The starting design was a 124-residue nanobody (VHH), modelled against a sequence from the DNA mismatch repair protein MutS of a Planctomycetota bacterium. None of these binders was made or tested, so every structure and binding effect is a prediction.

Target sequence: MLKVDLHDVARDGAAIERALREAFEEAERLRVKCLQIVHGKGTGQLKRRVDRFLKEPQVKAVTRNIDHDSRNWGRLFIYFRWPERNRA

Starting binder: QVQLVESGGGLVQAGGSLRLSCAASRRSLANYTMAWFRQAPGKEREFVAKINWNDGSTTYGDSVKGRFTISRDKGKNTVYLQMDSLKPEDTAVYYCAARRFESEVLSPRYFRYWGQGTQVTVSS

Predicted complex (target, then binder):
Amino acid sequence: MLKVDLHDVARDGAAIERALREAFEEAERLRVKCLQIVHGKGTGQLKRRVDRFLKEPQVKAVTRNIDHDSRNWGRLFIYFRWPERNRA
Amino acid sequence: QVQLVESGGGLVQAGGSLRLSCAASRRSLANYTMAWFRQAPGKEREFVAKINWNDGSTTYGDSVKGRFTISRDKGKNTVYLQMDSLKPEDTAVYYCAARRFESEVLSPRYFRYWGQGTQVTVSS
């Protein structure tokens, strides 16, 4: 599992989006099954930015399932579906 | 791009100590995990220790637990490995490595940036 903590990039929407895109790129490179996104509990603004990012078509295309963790709403888990690799 | 440069390797007798340094440049290490790996001749790279740059939390490989200490100095943008009670089996090239995203996986492929390595030789 890979983890990105967005607390350290808070209040800059461009930096948040860049961190999320880099996390997805690394998850694809490593073909990880799961990405944990920690957005915190605050006002909910960071969570809403994450939710908006997750609705993008290219993100949905690689997302099998999202677990919003009912026990800790300050984080969520993305479970991926990566395309099969081309036959060598 | 993060540049990593190790130093502090050398020859030491069994039971001795060495301190390795890894200076990082070209990028802030905020949100990075820093680690030490080692590779003995004919063996694969082995995880030694890691430190989360932001909160300082650490993890150690079983073979070095209690003898080695990883630390960082944010002011110097540097990671250290204090190696105490050295044994001949600690002889290896030690590598500094870095990754931006935390993971429980300690495989070398999960680390994107690597130093050149520094030789540590422990004589009996």
């Amino acid at each position: 599992m890979l983890k990105v903590d967005l607390h350290d990039v808070a209040r800059d929407g461009a930096a948040i989006e860049r961190a999320l895109r880099e996390a997805f790129e690394e998850a694809e490179r490593l073909r990880v099954k799961c990405l944990q996104i920690v957005h915190g509990k605050g006002t909910g603004q960071l969570k809403r930015r994450v939710d908006r990012f997750l609705k993008e078509p290219q993100v949905k295309a690689v997302t099998r399932n999202i677990d919003h963790d009912s026990r800790n709403w300050g984080r969520l888990f993305i479970y991926f579906r990566w395309p099969e690799r081309n036959r060598a | 791009q993060v540049q990593l440069v190790e130093s502090g390797g050398g020859l030491v007798q069994a039971g001795g100590s060495l301190r390795l340094s890894c200076a990082a440049s070209r990028r802030s290490l905020a949100n990075y995990t820093m680690a030490w790996f080692r590779q003995a001749p004919g063996k694969e790279r082995e995880f030694v220790a890691k430190i989360n740059w932001n909160d300082g939390s650490t993890t150690y490989g079983d073979s070095v637990k209690g003898r080695f200490t990883i630390s960082r100095d944010k002011g110097k943008n540097t990671v250290y490995l204090q190696m105490d009670s050295l044994k001949p089996e600690d002889t290896a090239v030690y590598y500094c490595a870095a990754r931006r995203f935390e993971s429980e996986v300690l495989s070398p492929r999960y680390f994107r940036y690597w130093g050149q390595g520094t030789q540590v030789t422990v004589s009996s």

Numbering runs sequentially along each chain, with no antibody scheme. CDR3 made most of the interface. Its Phe101 lay between a target strand (Leu2, Val4) and helix (Glu22, Ala23, Glu26), while Tyr110 covered target Leu30 and Val32. Binder Arg100 and Arg112 formed salt bridges with target Glu22 and Glu26, respectively. Binder residues 102 to 104 hydrogen-bonded to the backbone near the target's N-terminus, and Asn54 in CDR2 to target Asp8.

Each variant was built on and compared with the reference, meaning the best design up to that point.

## Variant 1: R100L and E104I

When R100L and E104I went into the binder, predicted affinity fell sharply. Arg100 had paired with target Glu22, and Glu104 had rested against target Met1 and hydrogen-bonded to its backbone. Hydrocarbon side chains can supply neither polar interaction, but the variant could not be placed reliably, so the cause stayed uncertain. The starting design remained the reference.

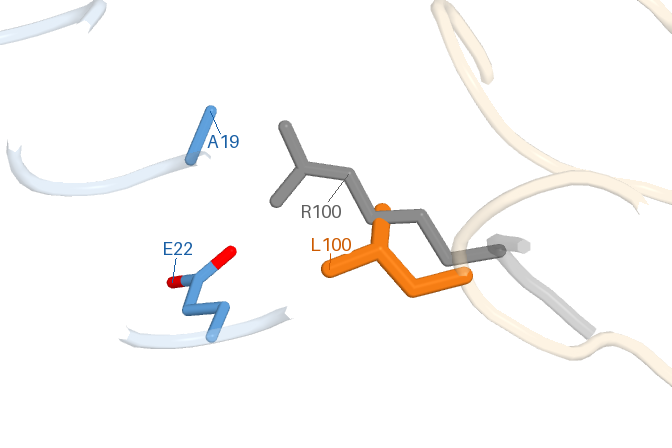
R100L near target Ala19 and Glu22, with the old side chain in gray, the new one in orange and target residues in blue. In every panel, a dashed line is a polar contact in that particular model; some don't hold up in repeat predictions, and the text doesn't count them.

## Variant 2: R112I

With R112I in place, the binder was predicted to fall far short of the reference. Arg112 had formed a salt bridge with target Glu26 while sitting near the like charge of target Arg29. Isoleucine removed both attraction and repulsion, and no dependable binding mode emerged, suggesting that the attraction mattered more.

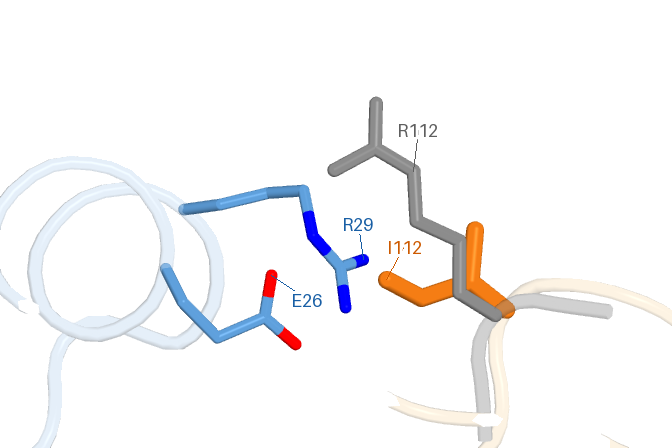
R112I beside target Glu26 and Arg29.

## Variant 3: E102K

E102K weakened predicted binding. The backbone hydrogen bond from binder position 102 to target Lys3 survived, as main-chain bonds often do. The new lysine, however, lay against Lys3 and brought two positive charges together. That repulsion probably outweighed both the added packing and a new hydrogen bond from binder Asn31 to the backbone of target Asp8.

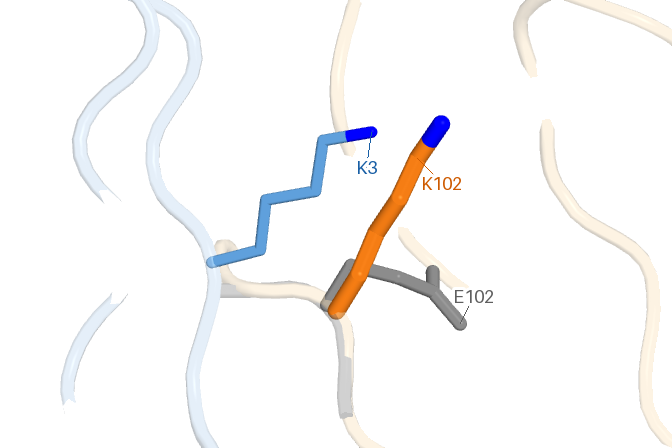
E102K next to target Lys3.

## Variant 4: R100D and E104D

R100D with E104D came out as a much worse predicted binder, with no trustworthy placement. Aspartate at 100 put a negative charge where arginine had paired with target Glu22, while aspartate at 104 shortened the side chain that had reached target Met1. Repulsion from Glu22 was plausible, though neither mutation was tried alone.

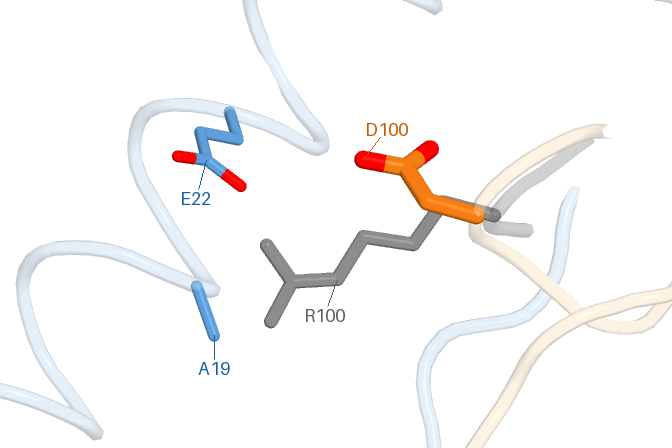
R100D laid onto the earlier design's pose, near target Ala19 and Glu22.

## Variant 5: F101W

The F101W variant was expected to associate with the target about as readily as the reference. Tryptophan kept the contacts with target Leu2, Val4, Ala23 and Glu26 and traded Glu22 for Ala19, while binder Asn31 gained a hydrogen bond to the backbone of target Asp8. The site seemed to accept a larger aromatic ring without rewarding it, and Phe101 stayed.

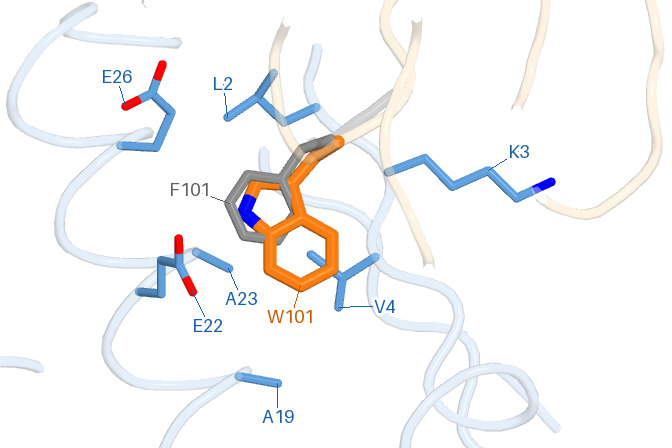
F101W among target Leu2, Val4, Ala19, Glu22, Ala23 and Glu26.

## Variant 6: R100L and R109E

In the calculations, R100L with R109E weakened binding greatly. Leucine gave up the salt bridge to target Glu22, and glutamate replaced an arginine that had hydrogen-bonded to the backbone of target Leu30. The modelled complex was too uncertain to show what either new residue did.

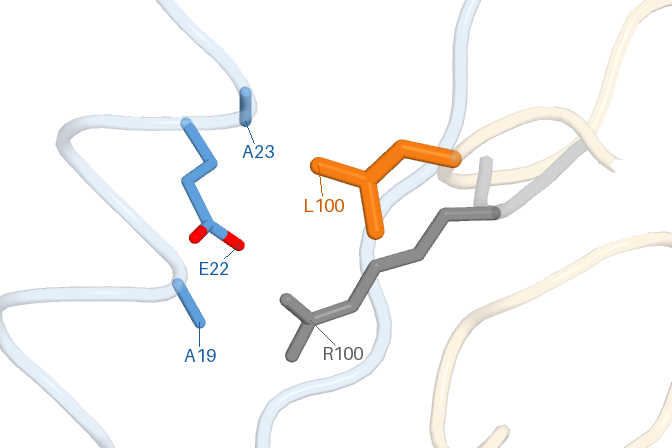
R100L facing target Ala19, Glu22 and Ala23.

## Variant 7: E102L and Y110Q

Putting E102L and Y110Q into the binder sent predicted affinity far down and left its position unresolved. Glu102 had bonded to target Lys3 through the backbone, which leucine could in principle still do. Tyr110 had covered target Leu30 and Val32, a hydrophobic patch less suited to polar glutamine. That made Y110Q the likelier cause, though only by inference.

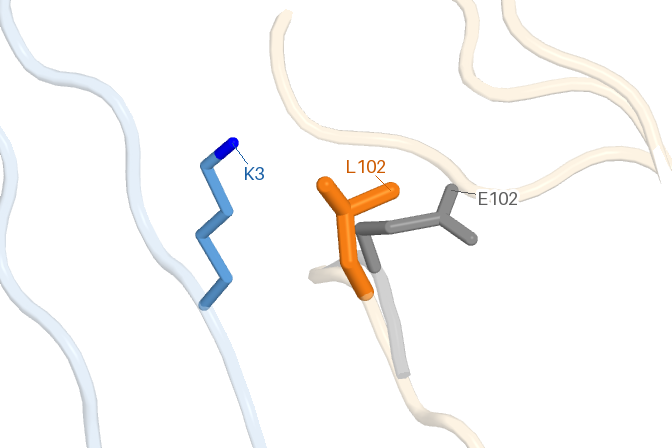
E102L alongside target Lys3.

## Variant 8: R112S

Carrying R112S, the binder heavily underperformed the reference in the prediction and found no clear seat on the target. Serine is polar, but short and uncharged, so it could not replace the salt bridge to target Glu26. Together with R112I, this pointed to a need for arginine's charge and reach.

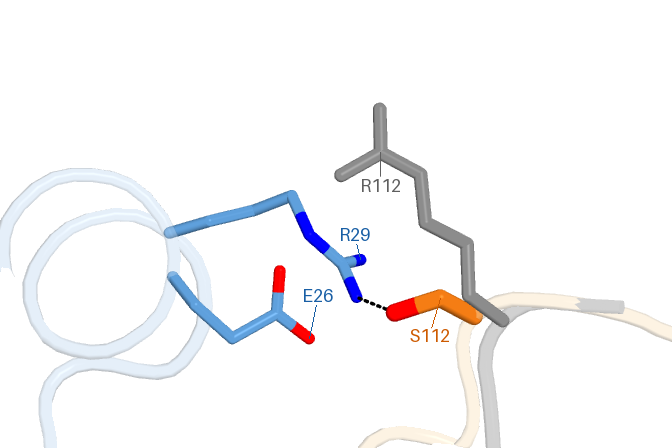
R112S near target Glu26 and Arg29.

## Variant 9: R100V

R100V improved predicted binding and became the new reference. The salt bridge to target Glu22 disappeared, and valine nestled against Ala19, Glu22 and Ala23 of the target helix. Two alanines offer a small nonpolar surface, which probably suited a compact branched side chain. Target Glu22 also gained a hydrogen bond from binder Tyr32.

Nearby, binder Phe101 lost its contacts with target Val4, Glu22 and Ala23 and picked up Leu30, while binder Asn54 settled against target Asp8. The benefit may have come partly from this wider adjustment.

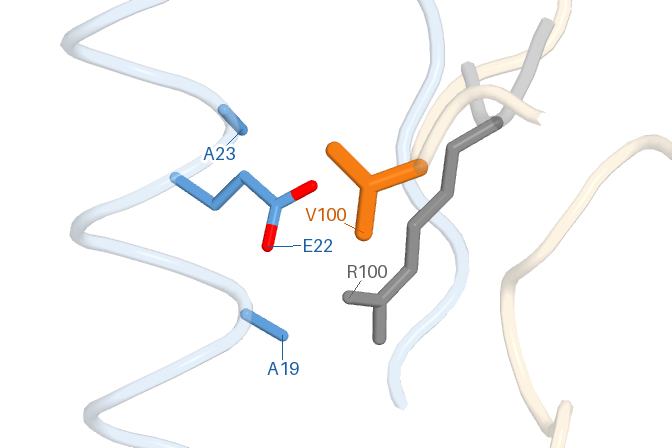
R100V against target Ala19, Glu22 and Ala23.

## Variant 10: F101V and R112E

The predicted verdict on F101V with R112E was a far poorer binder, with no settled orientation. In the new reference, Phe101 touched target Leu2, Glu26 and Leu30, and Arg112 lay along target Glu22 and Glu26, forming salt bridges with Glu25 and Glu26. Shrinking the ring and placing an acid among those glutamates could each have hurt.

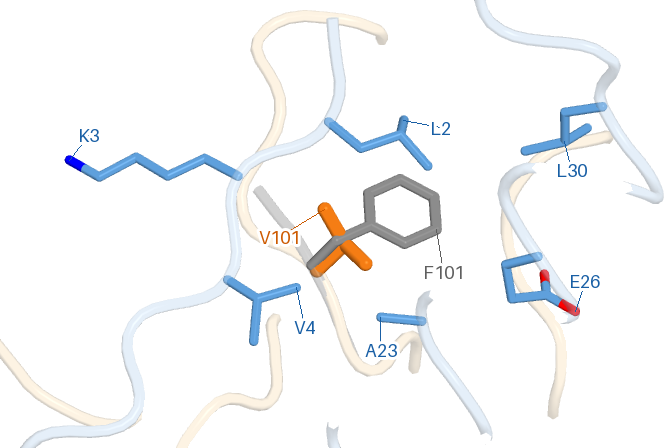
F101V laid onto the earlier design's pose, with target Leu2, Val4, Ala23, Glu26 and Leu30.

## Variant 11: V100I and E102R

The variant with V100I and E102R was expected to associate far less readily than the reference. Isoleucine may have crowded the spot where valine met target Ala19, Glu22 and Ala23. Arginine at 102 may have repelled its backbone partner, target Lys3, as lysine apparently had. Without a reliable structure, neither idea could be checked.

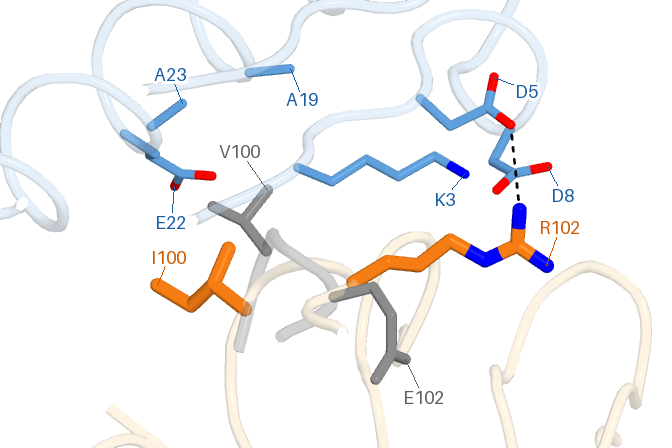
V100I and E102R with target Lys3, Asp5, Asp8, Ala19, Glu22 and Ala23.

## Variant 12: R109I and R112Y

R109I with R112Y was computed to weaken binding severely, and gave no credible arrangement. In the reference, Arg109 used its backbone to hydrogen-bond to target Arg29, so its side chain was perhaps replaceable. Tyrosine at 112 could not keep the salt bridges to target Glu25 and Glu26, which fitted the earlier losses at that position.

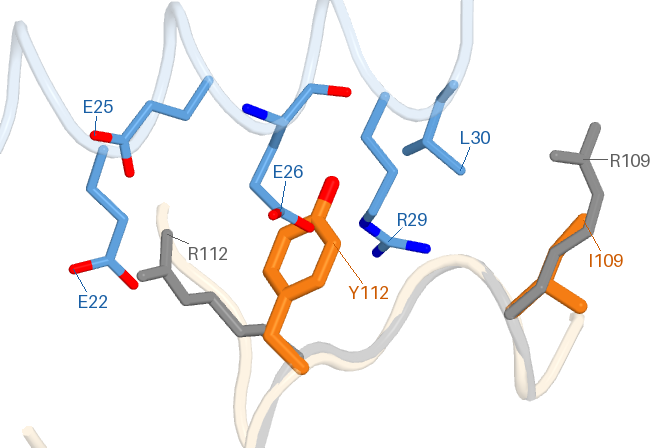
R112Y and R109I laid onto the earlier design's pose, by target Glu22, Glu25, Glu26, Arg29 and Leu30.

## Variant 13: N31R and Y110G

Once N31R and Y110G were introduced, predicted affinity dropped steeply. Asn31 in CDR1 had touched target Val9, and Tyr110 had leaned on target Leu2 and Leu30. Arginine brought a long, charged group toward a nonpolar residue, while glycine removed the ring and probably loosened CDR3. The binder's placement was doubtful, and the two effects could not be separated.

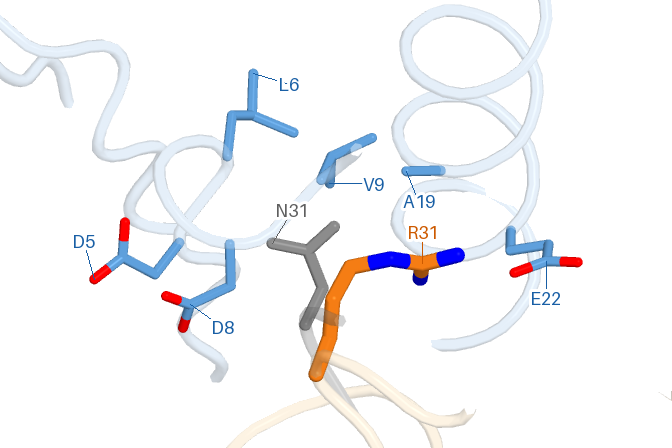
N31R near target Asp5, Leu6, Asp8 and Val9.

## Variant 14: F101V and Y113F

With F101V and Y113F in place, modelled binding lagged far behind the reference. Val101 still reached target Leu2 and Glu26 but exchanged Leu30 for Ala23. Tyr113 had pressed against target Glu22 and hydrogen-bonded to it, whereas phenylalanine, lacking the hydroxyl, only grazed it. Binder Arg112 also lost its contact with Glu22.

New contacts did appear: a salt bridge from binder Arg27 to target Glu22, a hydrogen bond from binder Asn31 to the backbone of target Asp5, and packing between binder Glu102 and target Lys3. They apparently could not make up for the missing ring, the missing hydroxyl, or both.

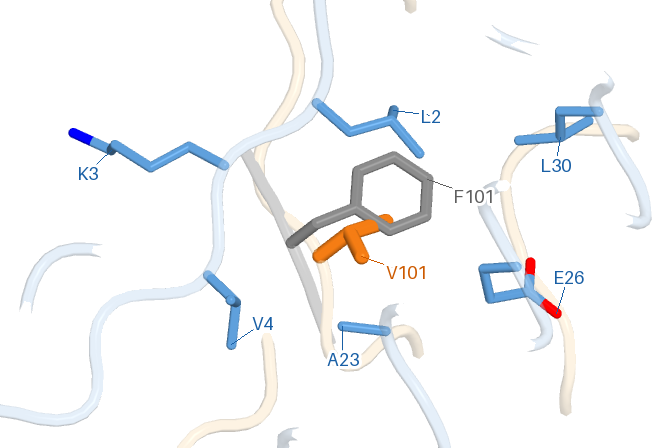
F101V among target Leu2, Val4, Ala23, Glu26 and Leu30.

## Variant 15: R112H

R112H greatly weakened predicted binding, leaving no well-defined complex. Histidine is shorter than arginine and mostly neutral at physiological pH, so it probably could not bridge to target Glu25 and Glu26. Like isoleucine and serine, it was a single change, which tied the loss directly to position 112.

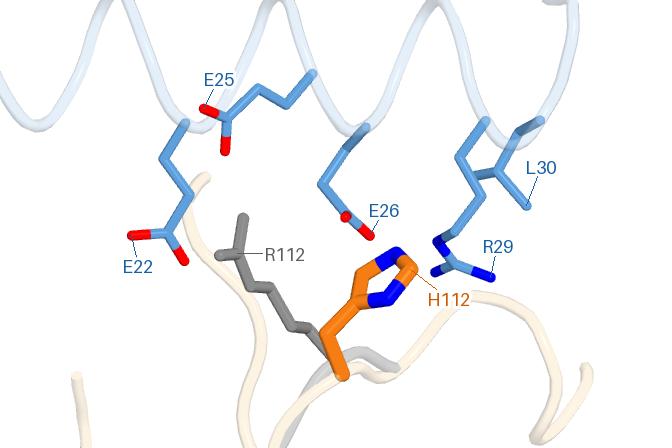
R112H laid onto the earlier design's pose, near target Glu22, Glu25, Glu26 and Arg29.

## Variant 16: N31V and R109E

N31V with R109E came out as a better predicted binder, and both mutations joined R100V in the reference. Where Asn31 had touched target Val9, valine reached both Leu6 and Val9, a sensible hydrophobic match. Glu109 kept the backbone hydrogen bond to target Arg29. Its negative charge may also have suited that arginine, although no salt bridge appeared. Either mutation, or both, could have supplied the gain.

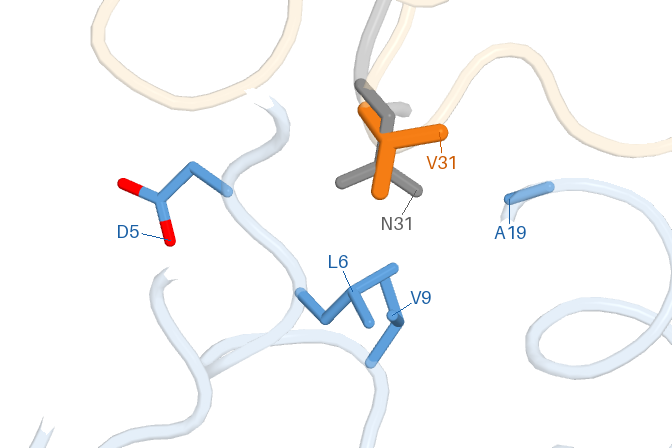
N31V beside target Asp5, Leu6, Val9 and Ala19.

## Variant 17: V31F

The V31F variant was expected to associate much less readily than the reference, so Val31 was kept. Valine had fitted against target Leu6 and Val9, but with phenylalanine the binder could not be positioned convincingly. Both residues are hydrophobic, so the ring's size or shape was the likely problem.

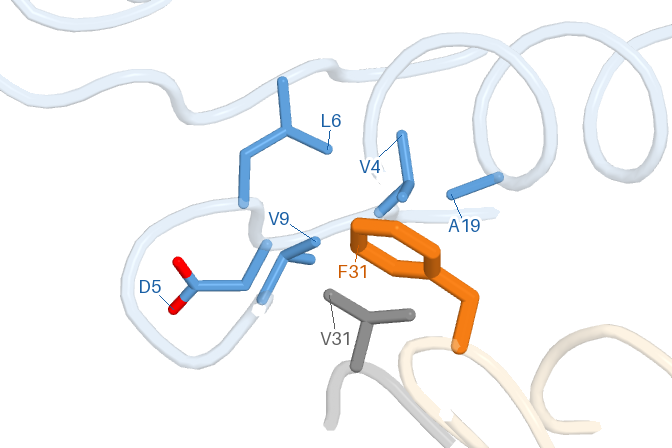
V31F near target Val4, Asp5, Leu6, Val9 and Ala19.

## The final design and what the target favored

The best design was variant 16, carrying N31V, R100V and R109E. It was predicted to bind far better than the starting design, and its interface was modelled with confidence.

Final binder: QVQLVESGGGLVQAGGSLRLSCAASRRSLAVYTMAWFRQAPGKEREFVAKINWNDGSTTYGDSVKGRFTISRDKGKNTVYLQMDSLKPEDTAVYYCAARVFESEVLSPEYFRYWGQGTQVTVSS

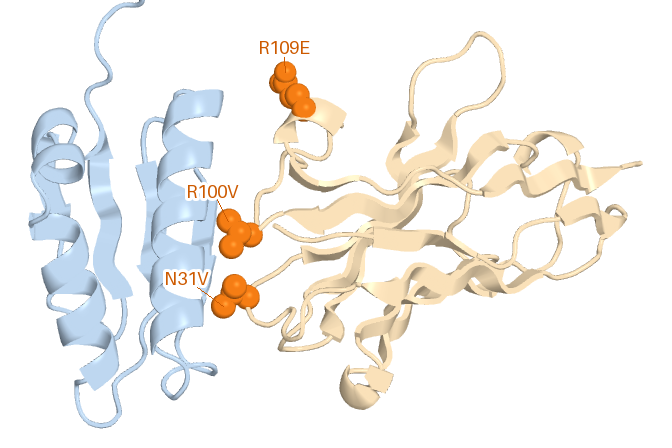
The whole final complex, with the target in pale blue, the binder in pale orange and the N31V, R100V and R109E side chains as orange spheres.

The predictions favored compact hydrophobic residues at two binder positions: valine at 100 against target Ala19 and Ala23, and valine at 31 against target Leu6 and Val9. The latter was only tried together with glutamate at 109, near target Arg29. They also favored keeping aromatic rings at 101 and 110 over target Leu2 and Leu30, although those rings were only removed in double mutants.

On the acidic face of the target helix, the clearest predicted preference was for binder Arg112 against Glu25 and Glu26, while binder Tyr32 and Tyr113 offered hydrogen bonds to target Glu22. Binder position 102 paired with the backbone of target Lys3 and did better as glutamate than as lysine.

The changes to avoid, by these predictions, were replacing Arg112, putting a positive charge at 102 and placing a bulky side chain at 31. Leucine, isoleucine and aspartate at 100 also looked risky, but each was only seen alongside another mutation.